# Side-chain choices in a minibinder for a mycobacterial amidinotransferase

The target was an amidinotransferase from the Mycobacteriaceae, possibly a single domain of the full protein. Its binding site was a largely nonpolar surface of helices and loops, bordered by charged residues.

Target sequence: MPDAAPAPGTAVSPARTAVSPARTAVSPARTAVSPARTATNRHYAMTAPEFFTVEYAINPWMDTTAPVDTALALSQWDALRRVYADLGHTVDLVTPRTGLPDMVYAANGGFLLGDTAVVARFAYPQRASEADAYAEWMTAAGYRTVFTDHINEGQGDLLLVGSNLLAGYGFRTDRRAHGEIAAATGLDVTSLELVDPRFYHLDTALAVLDDSTIAYYAPAFSDDARRRIGELFGDAIEVGSADAYVLGLNVVSDGRHVVMPAAATGFADQLRRAGFEPIGVDLSELLKGGGSVKCCTLERYP

Starting sequence of the 74-residue minibinder: GKLSEKEKEELKKILLEYISDDESDFELFLEFIEENRDFYESAKKIIRKNPRYKPPLFMGFKEDFEEYKKRKRQ

Modelled complex:
């Protein structure tokens, strides 16, 4: 039935498409309409910055000569917590402790899946006792705690995308901890090497937007890590340096709403085009310690 | 587009405050800014809305400039 094939150069055709048929005058919509995104209710833990100061420098953002405005830090943190409540998420509060100024960066406390909590083991002695505080909270919250032999800095380096655990290494989490975490959680782990000390945790260089979609700052990763990301996430959003340098990738997403640093306006535009709803917050006082939205949010994965 | 004289004056201040305490780096820094114009224009927009982001943006850019200097001098 040869009659259905269009002759070259005679039918209505878009410039250079291959179709079928006849009709065809219509090609499929590939990029014109973003996928519908579906929010789910989430469960977080957060720690107020009551004792937050920059009294040591263990990342490139910290400057011990720059004072922290505690009232502003508390106000910014509370605004983030209210955004989560307004979206219908639950937020459990971990008690801050004097002498542990970085407890506000609760994501580093561990990795929580189901009834299991992998407790962090920090690279720097200045944060080491935070692990005890988070383990106490985890036990009180009903988790069975698991400890690694090698350094792991919690959800700073451990990000769940669907059933695939993306695990960073190179600066803080030891690559050898990835096997321990795979054993404790039963997850498939994809190890990703970080190569830029400005992005010393995976969550500063990669954002999980839903169960199959990420955004990332490609220069923060080794060539092999970039290749692995491209193989796993064909539609990943690549973020530019101005948005990355304000920790714009340090976000928390419920699958549709992306709570993010308000300063990352280019990334917010990319998110809208991909069908997400960016919600900007100002955590600029907390940025003095090197962390933003995701860093302040310990996700409790079901 | 070419950097205006007003922009060059501001970039000299940025160089000395955030990037390098060596004024002789200024012409190379201007070349670097032109090669990274998208970053510079984005950073200006971010800083206009909230000046507290100026230090982190240019401290991050400092590392990129140090790498650029190494490549030009090898």
């Amino acid at each position: 039935m040869p009659d259905a094939a269009p002759a070259p150069g005679t039918a209505v055709s878009p410039a250079r498409t291959a179709v079928s048929p006849a009709r065809t005058a219509v090609s499929p919509a590939r990029t014109a309409v973003s996928p519908a995104r579906t929010a789910t209710n989430r469960h977080y833990a957060m720690t107020a910055p009551e004792f937050f100061t920059v009294e040591y420098a263990i990342n490139p953002w910290m400057d011990t000569t720059a004072p922290v405005d505690t009232a502003l830090a508390l106000s910014q943190w509370d605004a983030l917590r209210r955004v989560y409540a307004d979206l219908g998420h639950t937020v459990d509060l971990v008690t801050p402790r004097t002498g542990l100024p970085d407890m506000v960066y609760a994501a580093n406390g561990g990795f929580l899946l189901g009834d299991t909590a992998v407790v962090a083991r920090f690279a720097y002695p200045q944060r080491a006792s935070e692990a005890d505080a988070y383990a106490e909270w985890m036990t009180a919250a009903g988790y069975r705690t698991v400890f690694t032999d090698h350094i792991n800095e919690g959800q700073g380096d451990l990000l769940l995308v669907g059933s695939n655990l993306l695990a960073g290494y190179g600066f803080r989490t030891d690559r050898r901890a990835h096997g321990e975490i795979a054993a404790a959680t039963g997850l498939d782990v994809t190890s990703l090497e970080l190569v830029d000390p400005r992005f010393y945790h995976l969550d500063t260089a990669l954002a999980v937007l839903d169960d199959s979609t990420i955004a990332y700052y490609a220069p923060a990763f080794s060539d092999d890590a970039r290749r692995r990301i491209g193989e796993l996430f064909g539609d990943a959003i690549e973020v530019g340096s101005a948005d990355a340098y304000v920790l714009g990738l340090n976000v928390v997403s419920d699958g549709r709403h992306v709570v993010m640093p308000a300063a990352a306006t280019g990334f917010a535009d990319q998110l809208r085009r991909a069908g997400f709803e960016p919600i900007g917050v100002d955590l600029s006082e907390l940025l003095k310690g090197g962390g933003s939205v995701k860093c302040c949010t310990l996700e409790r994965y079901p | 587009g070419k950097l205006s004289e007003k922009e060059k004056e501001e970039l000299k201040k940025i160089l000395l405050e955030y990037i390098s305490d060596d004024e002789s780096d200024f012409e190379l820094f201007l070349e670097f800014i032109e090669e990274n114009r998208d970053f510079y224009e984005s950073a200006k927009k971010i800083i206009r809305k909230n000046p507290r982001y100026k230090p982190p943006l240019f401290m991050g850019f400092k590392e990129d400039f140090e790498e650029y200097k190494k490549r030009k001098r090898q």

Helix 3 of the binder lay against target S241, A242, Y245 and A263. Helix 4 covered target V246, S284 and L287 and extended to W61 and R198. Binding was never measured, and all structures and outcomes here were computed. Each round altered the parent sequence, meaning the best design up to that point.

## Helices 3 and 4 on the nonpolar surface

Round 1 tested Y53->E in helix 4, where the tyrosine rested against target V246, A263, S284 and L287. Predicted binding was weaker than for the parent sequence, which was kept. The variant could not be placed reliably on the target, but a likely cause was the cost of putting a carboxylate in mostly nonpolar surroundings.

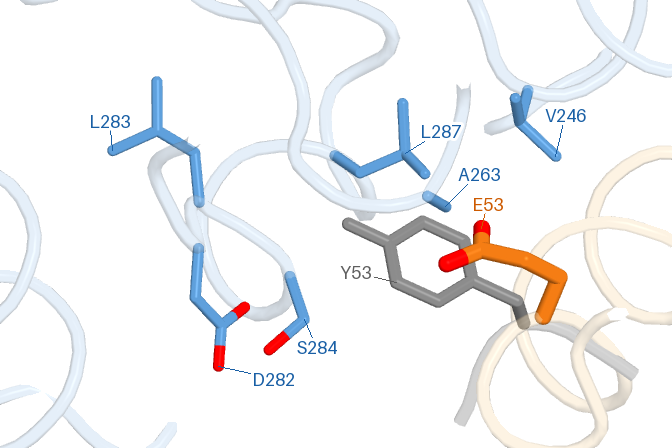
Y53->E, with the old side chain in gray, the new one in orange, and target residues including V246, A263, S284 and L287 in blue. The close-ups each come from a single predicted structure, whose polar contacts are dashed; the description keeps to bonds found in a majority of the models.

Round 2 made Y53->F, removing only the hydroxyl from the ring on that same patch. The variant scored below the parent sequence and was set aside. Its bound position was uncertain. The hydroxyl apparently mattered, although the tyrosine showed no hydrogen bond to the target that would explain why.

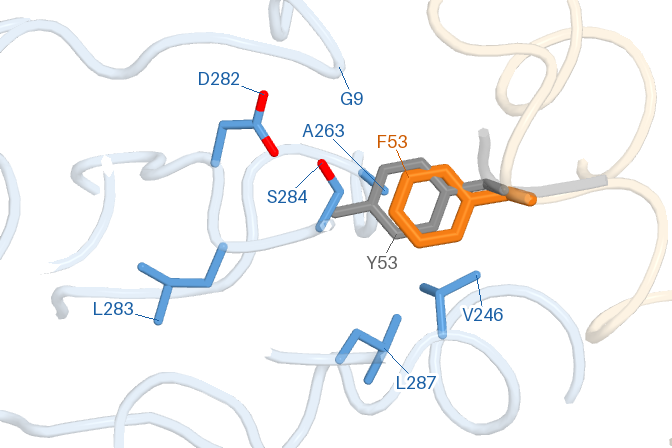
Y53->F beside target V246, A263, S284 and L287.

Round 3 combined S42->K/F61->M. Binder S42 in helix 3 had only grazed target A242, while binder F61 in helix 4 had brushed target R198 and Y245. Computed binding went up sharply, and both substitutions entered the parent sequence.

Binder K42 now packed against target A242, M61 kept a faint contact with target Y245, and binder I46 lost its contacts with target A242 and A263. The methylene groups of lysine may have covered the alanine better than a short serine could, but neither substitution was tested alone, so the credit could not be assigned.

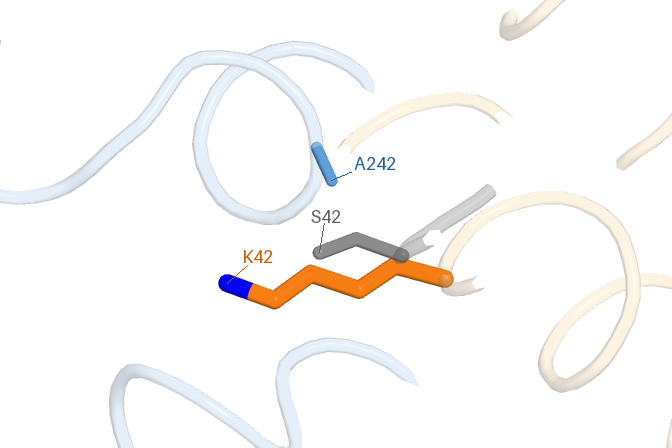
S42->K next to target A242.

Round 4 paired Y53->E/G60->N. The tyrosine still sat on the patch around target V246 and L287, and the glycine backbone formed a hydrogen bond to target R198. The pair was computed to be strongly unfavorable and was dropped. No dependable complex emerged. Glutamate had already been harmful in round 1, so the loss said little about the asparagine.

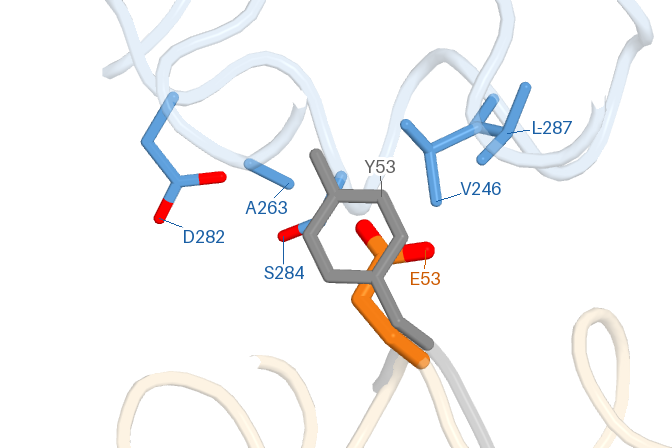
Y53->E near target V246, A263, S284 and L287, with the variant overlaid on the earlier design's pose.

## Around target Y245 and R198

Round 5 introduced F39->Y/K42->L in helix 3. The phenylalanine lay against target S241, A242 and Y245, and the lysine against A242. Predicted binding was much weaker, and the parent sequence stayed as it was. The new contacts could not be established. The added hydroxyl may have been hard to accommodate, or branched leucine may have fitted less well than flexible lysine.

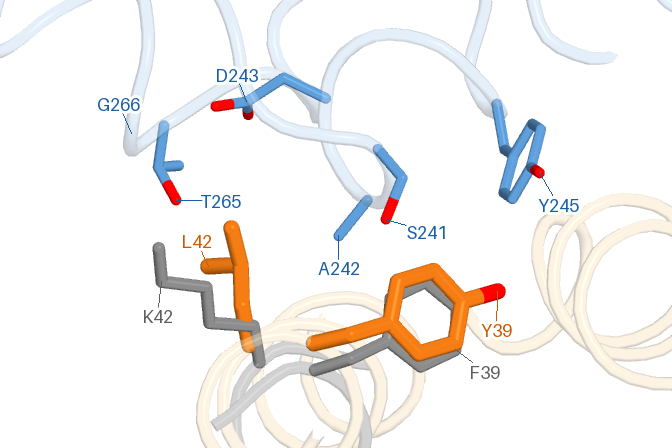
F39->Y/K42->L with target S241, A242 and Y245.

In round 6, D64->E lengthened a binder side chain that formed a salt bridge with target R198 and a hydrogen bond with target Y245. Computed binding went down steeply, so aspartate was retained. The variant had no well-defined placement. Because the charge was unchanged, geometry was the probable cause: an extra methylene can push a carboxylate out of alignment with its partners.

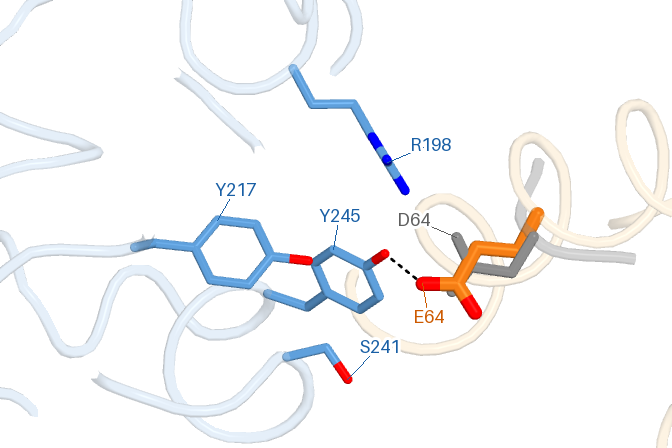
D64->E among target R198, Y217, S241 and Y245.

## The patch at target V246 and L287

Round 7 applied Y53->E alone to the parent sequence carrying K42 and M61, in which the ring still met target V246, A263, S284 and L287. The variant scored far below that parent and was discarded. It again lacked a reliable binding mode, suggesting that the substitutions from round 3 could not make up for the lost aromatic packing.

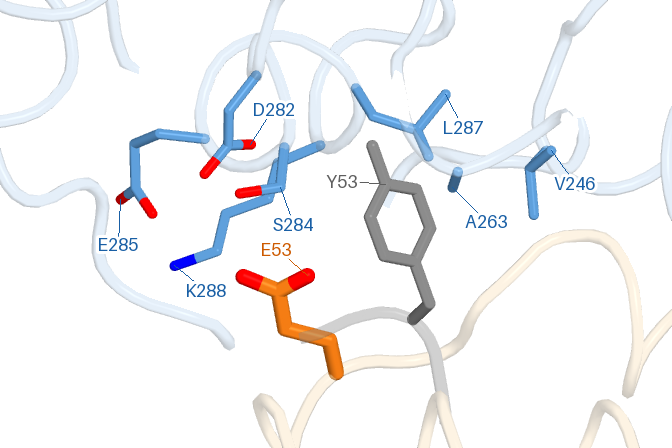
Y53->E superimposed on the earlier design's pose, with target V246, A263, S284, E285 and L287.

Round 8 placed Y53->F in the same background, with the same target neighbors. The substitution was computed to be highly unfavorable, and tyrosine stayed. No trustworthy contacts were available to explain the loss, but in both backgrounds an aromatic ring alone appeared insufficient.

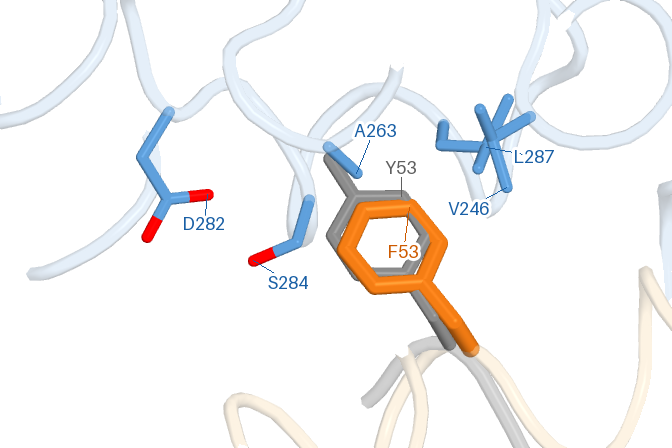
Y53->F alongside target V246, A263, D282, S284 and L287.

## The binder loop and its flanking helices

Round 9 made N50->F in the loop between helices 3 and 4, where the asparagine formed hydrogen bonds to target D282 and S284. Predicted binding was much stronger, and F50 joined K42 and M61 in the parent sequence.

In place of those hydrogen bonds, the new ring settled against target A262 and A263. Elsewhere, binder M59 gained a contact with target W61. Exposed hydrogen bonds often contribute little because water offers similar partners, whereas small alanine side chains leave an open nonpolar surface for a ring to cover. Burying that surface probably outweighed the lost polar contacts.

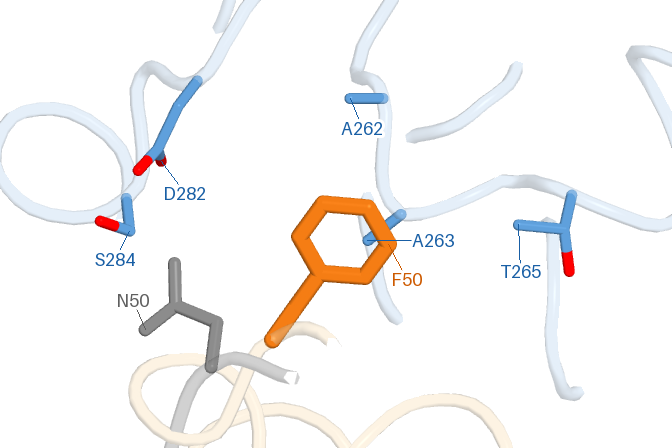
N50->F with target A262, A263, D282 and S284.

Round 10 tested F39->R, replacing the binder ring that lay on target S241, A242 and Y245. Computed binding went down by a wide margin, and the substitution was rejected. The arrangement of the complex was uncertain. Arginine likely brought a charge that was costly to bury, along with a flexible chain that could not reproduce the ring's packing.

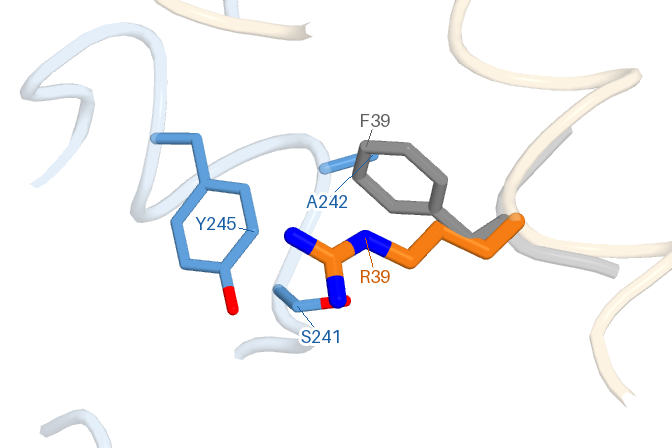
F39->R near target S241, A242 and Y245, with the variant laid over the earlier design's pose.

Round 11 combined R52->Y/M61->D. In the parent sequence, the arginine leaned on target L72 and S284, and the methionine lightly touched target R198 and Y245. This variant scored far below the parent sequence and was not kept. With no credible complex to inspect, the cause remained open. Tyrosine may have fitted poorly, or aspartate, a poor helix former, may have destabilized helix 4.

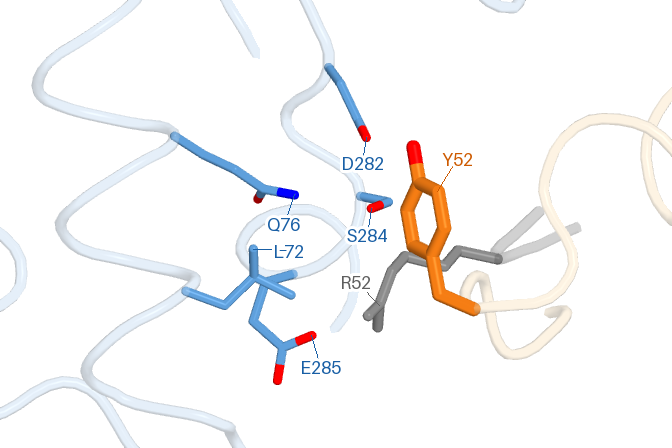
R52->Y overlaid on the earlier design's pose, beside target L72, Q76, S284 and E285.

In round 12, Y53->W enlarged the binder ring facing target V246, A263, S284 and L287. Predicted binding was far weaker, leaving the parent sequence unchanged. The tryptophan's contacts could not be assigned. Together with the glutamate and phenylalanine results, this suggested that the patch suited tyrosine's particular combination of ring size and polar tip.

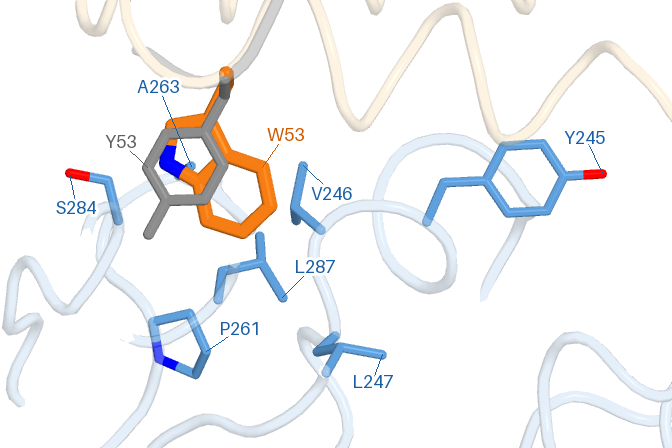
Y53->W laid onto the earlier design's pose, among target Y245, V246, A263, S284 and L287.

Round 13 introduced F39->T at the binder's contact with target S241, A242 and Y245. The change was computed to be very unfavorable, so phenylalanine remained. No clear bound arrangement resulted. Threonine was probably too short to cover this surface, and its branching near the backbone may also have strained the helix. Like arginine, it lacked a broad nonpolar face.

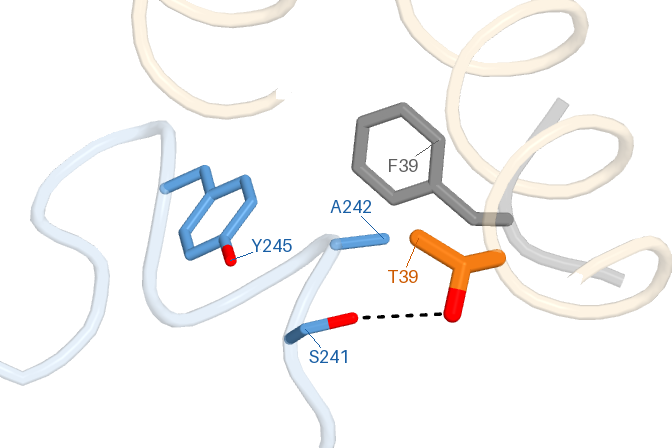
F39->T beside target S241, A242 and Y245.

Round 14 made F50->Q in the binder loop, where the ring covered target A262 and A263. Computed binding went down substantially, and F50 was kept. Glutamine only skimmed target A262, A263 and D282. Binder E63 gained a salt bridge with target R198, and binder D64 gained packing against target Y245, but these did not compensate. Both amides, asparagine and glutamine, thus ranked well below phenylalanine, supporting the inference that nonpolar coverage mattered here.

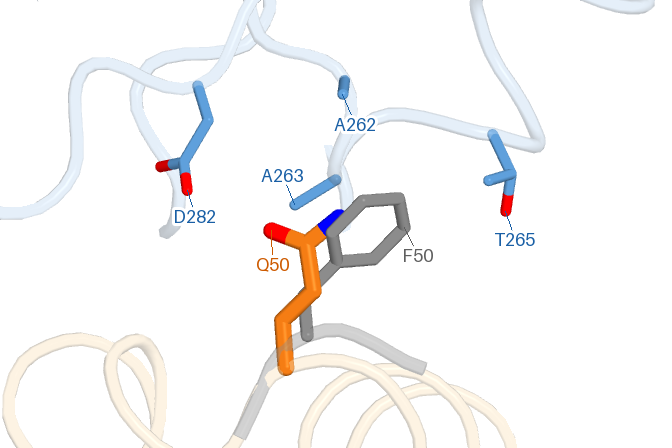
F50->Q with target A262, A263, T265 and D282.

## The edge near target W61

Round 15 paired M59->R/M61->T in helix 4. Binder M59 rested on target W61, while binder M61 made only glancing contact with target R198 and Y245. The pair scored far below the parent sequence and was not carried forward. Its placement was unreliable. Lost methionine packing on the tryptophan, or a helix weakened by threonine, could each have contributed.

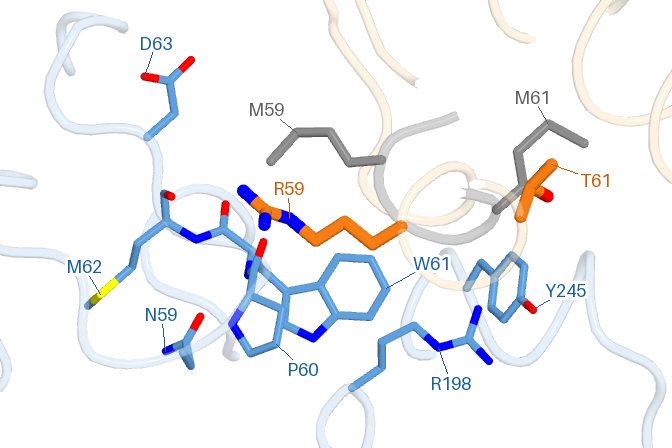
M59->R/M61->T superimposed on the earlier design's pose, near target P60, W61, M62, R198 and Y245.

## The interface as a whole

The best design was the variant from round 9, carrying S42->K/N50->F/F61->M. Its predicted binding was far stronger than that of the starting design, and its interface was modelled with confidence.

Final sequence: GKLSEKEKEELKKILLEYISDDESDFELFLEFIEENRDFYEKAKKIIRKFPRYKPPLFMGMKEDFEEYKKRKRQ

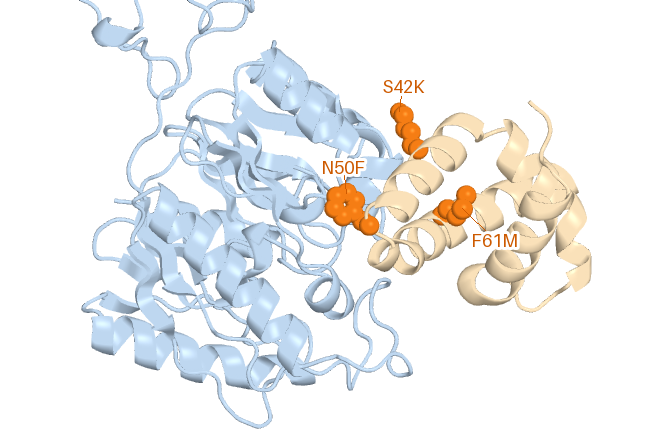
The whole final complex, with the target in pale blue, the binder in pale orange, and side chains that differ from the start as orange spheres.

The predictions favored a binder built around specific aromatic side chains: F39 on target S241, A242 and Y245, F50 on target A262 and A263, and Y53 on target V246, A263, S284 and L287. At the polar edge they favored the short carboxylate of binder D64, which engaged target R198 and Y245. Binder K42 and M61 were favored as a pair.

Around these positions, binder I46, R52, P56, L57 and M59 added packing, while binder E63 and the G60 backbone met target R198. None of these was varied alone, so their individual requirements remained unsettled.

The predictions argued against charged or small polar residues at binder position 39, amides at 50, and a longer acid at 64. At 53 they disfavored an acid, a larger ring, and even removal of the hydroxyl. Overall, they favored nonpolar coverage with closely matched side-chain shapes, and chemically similar residues were not safe replacements at Y53 or D64.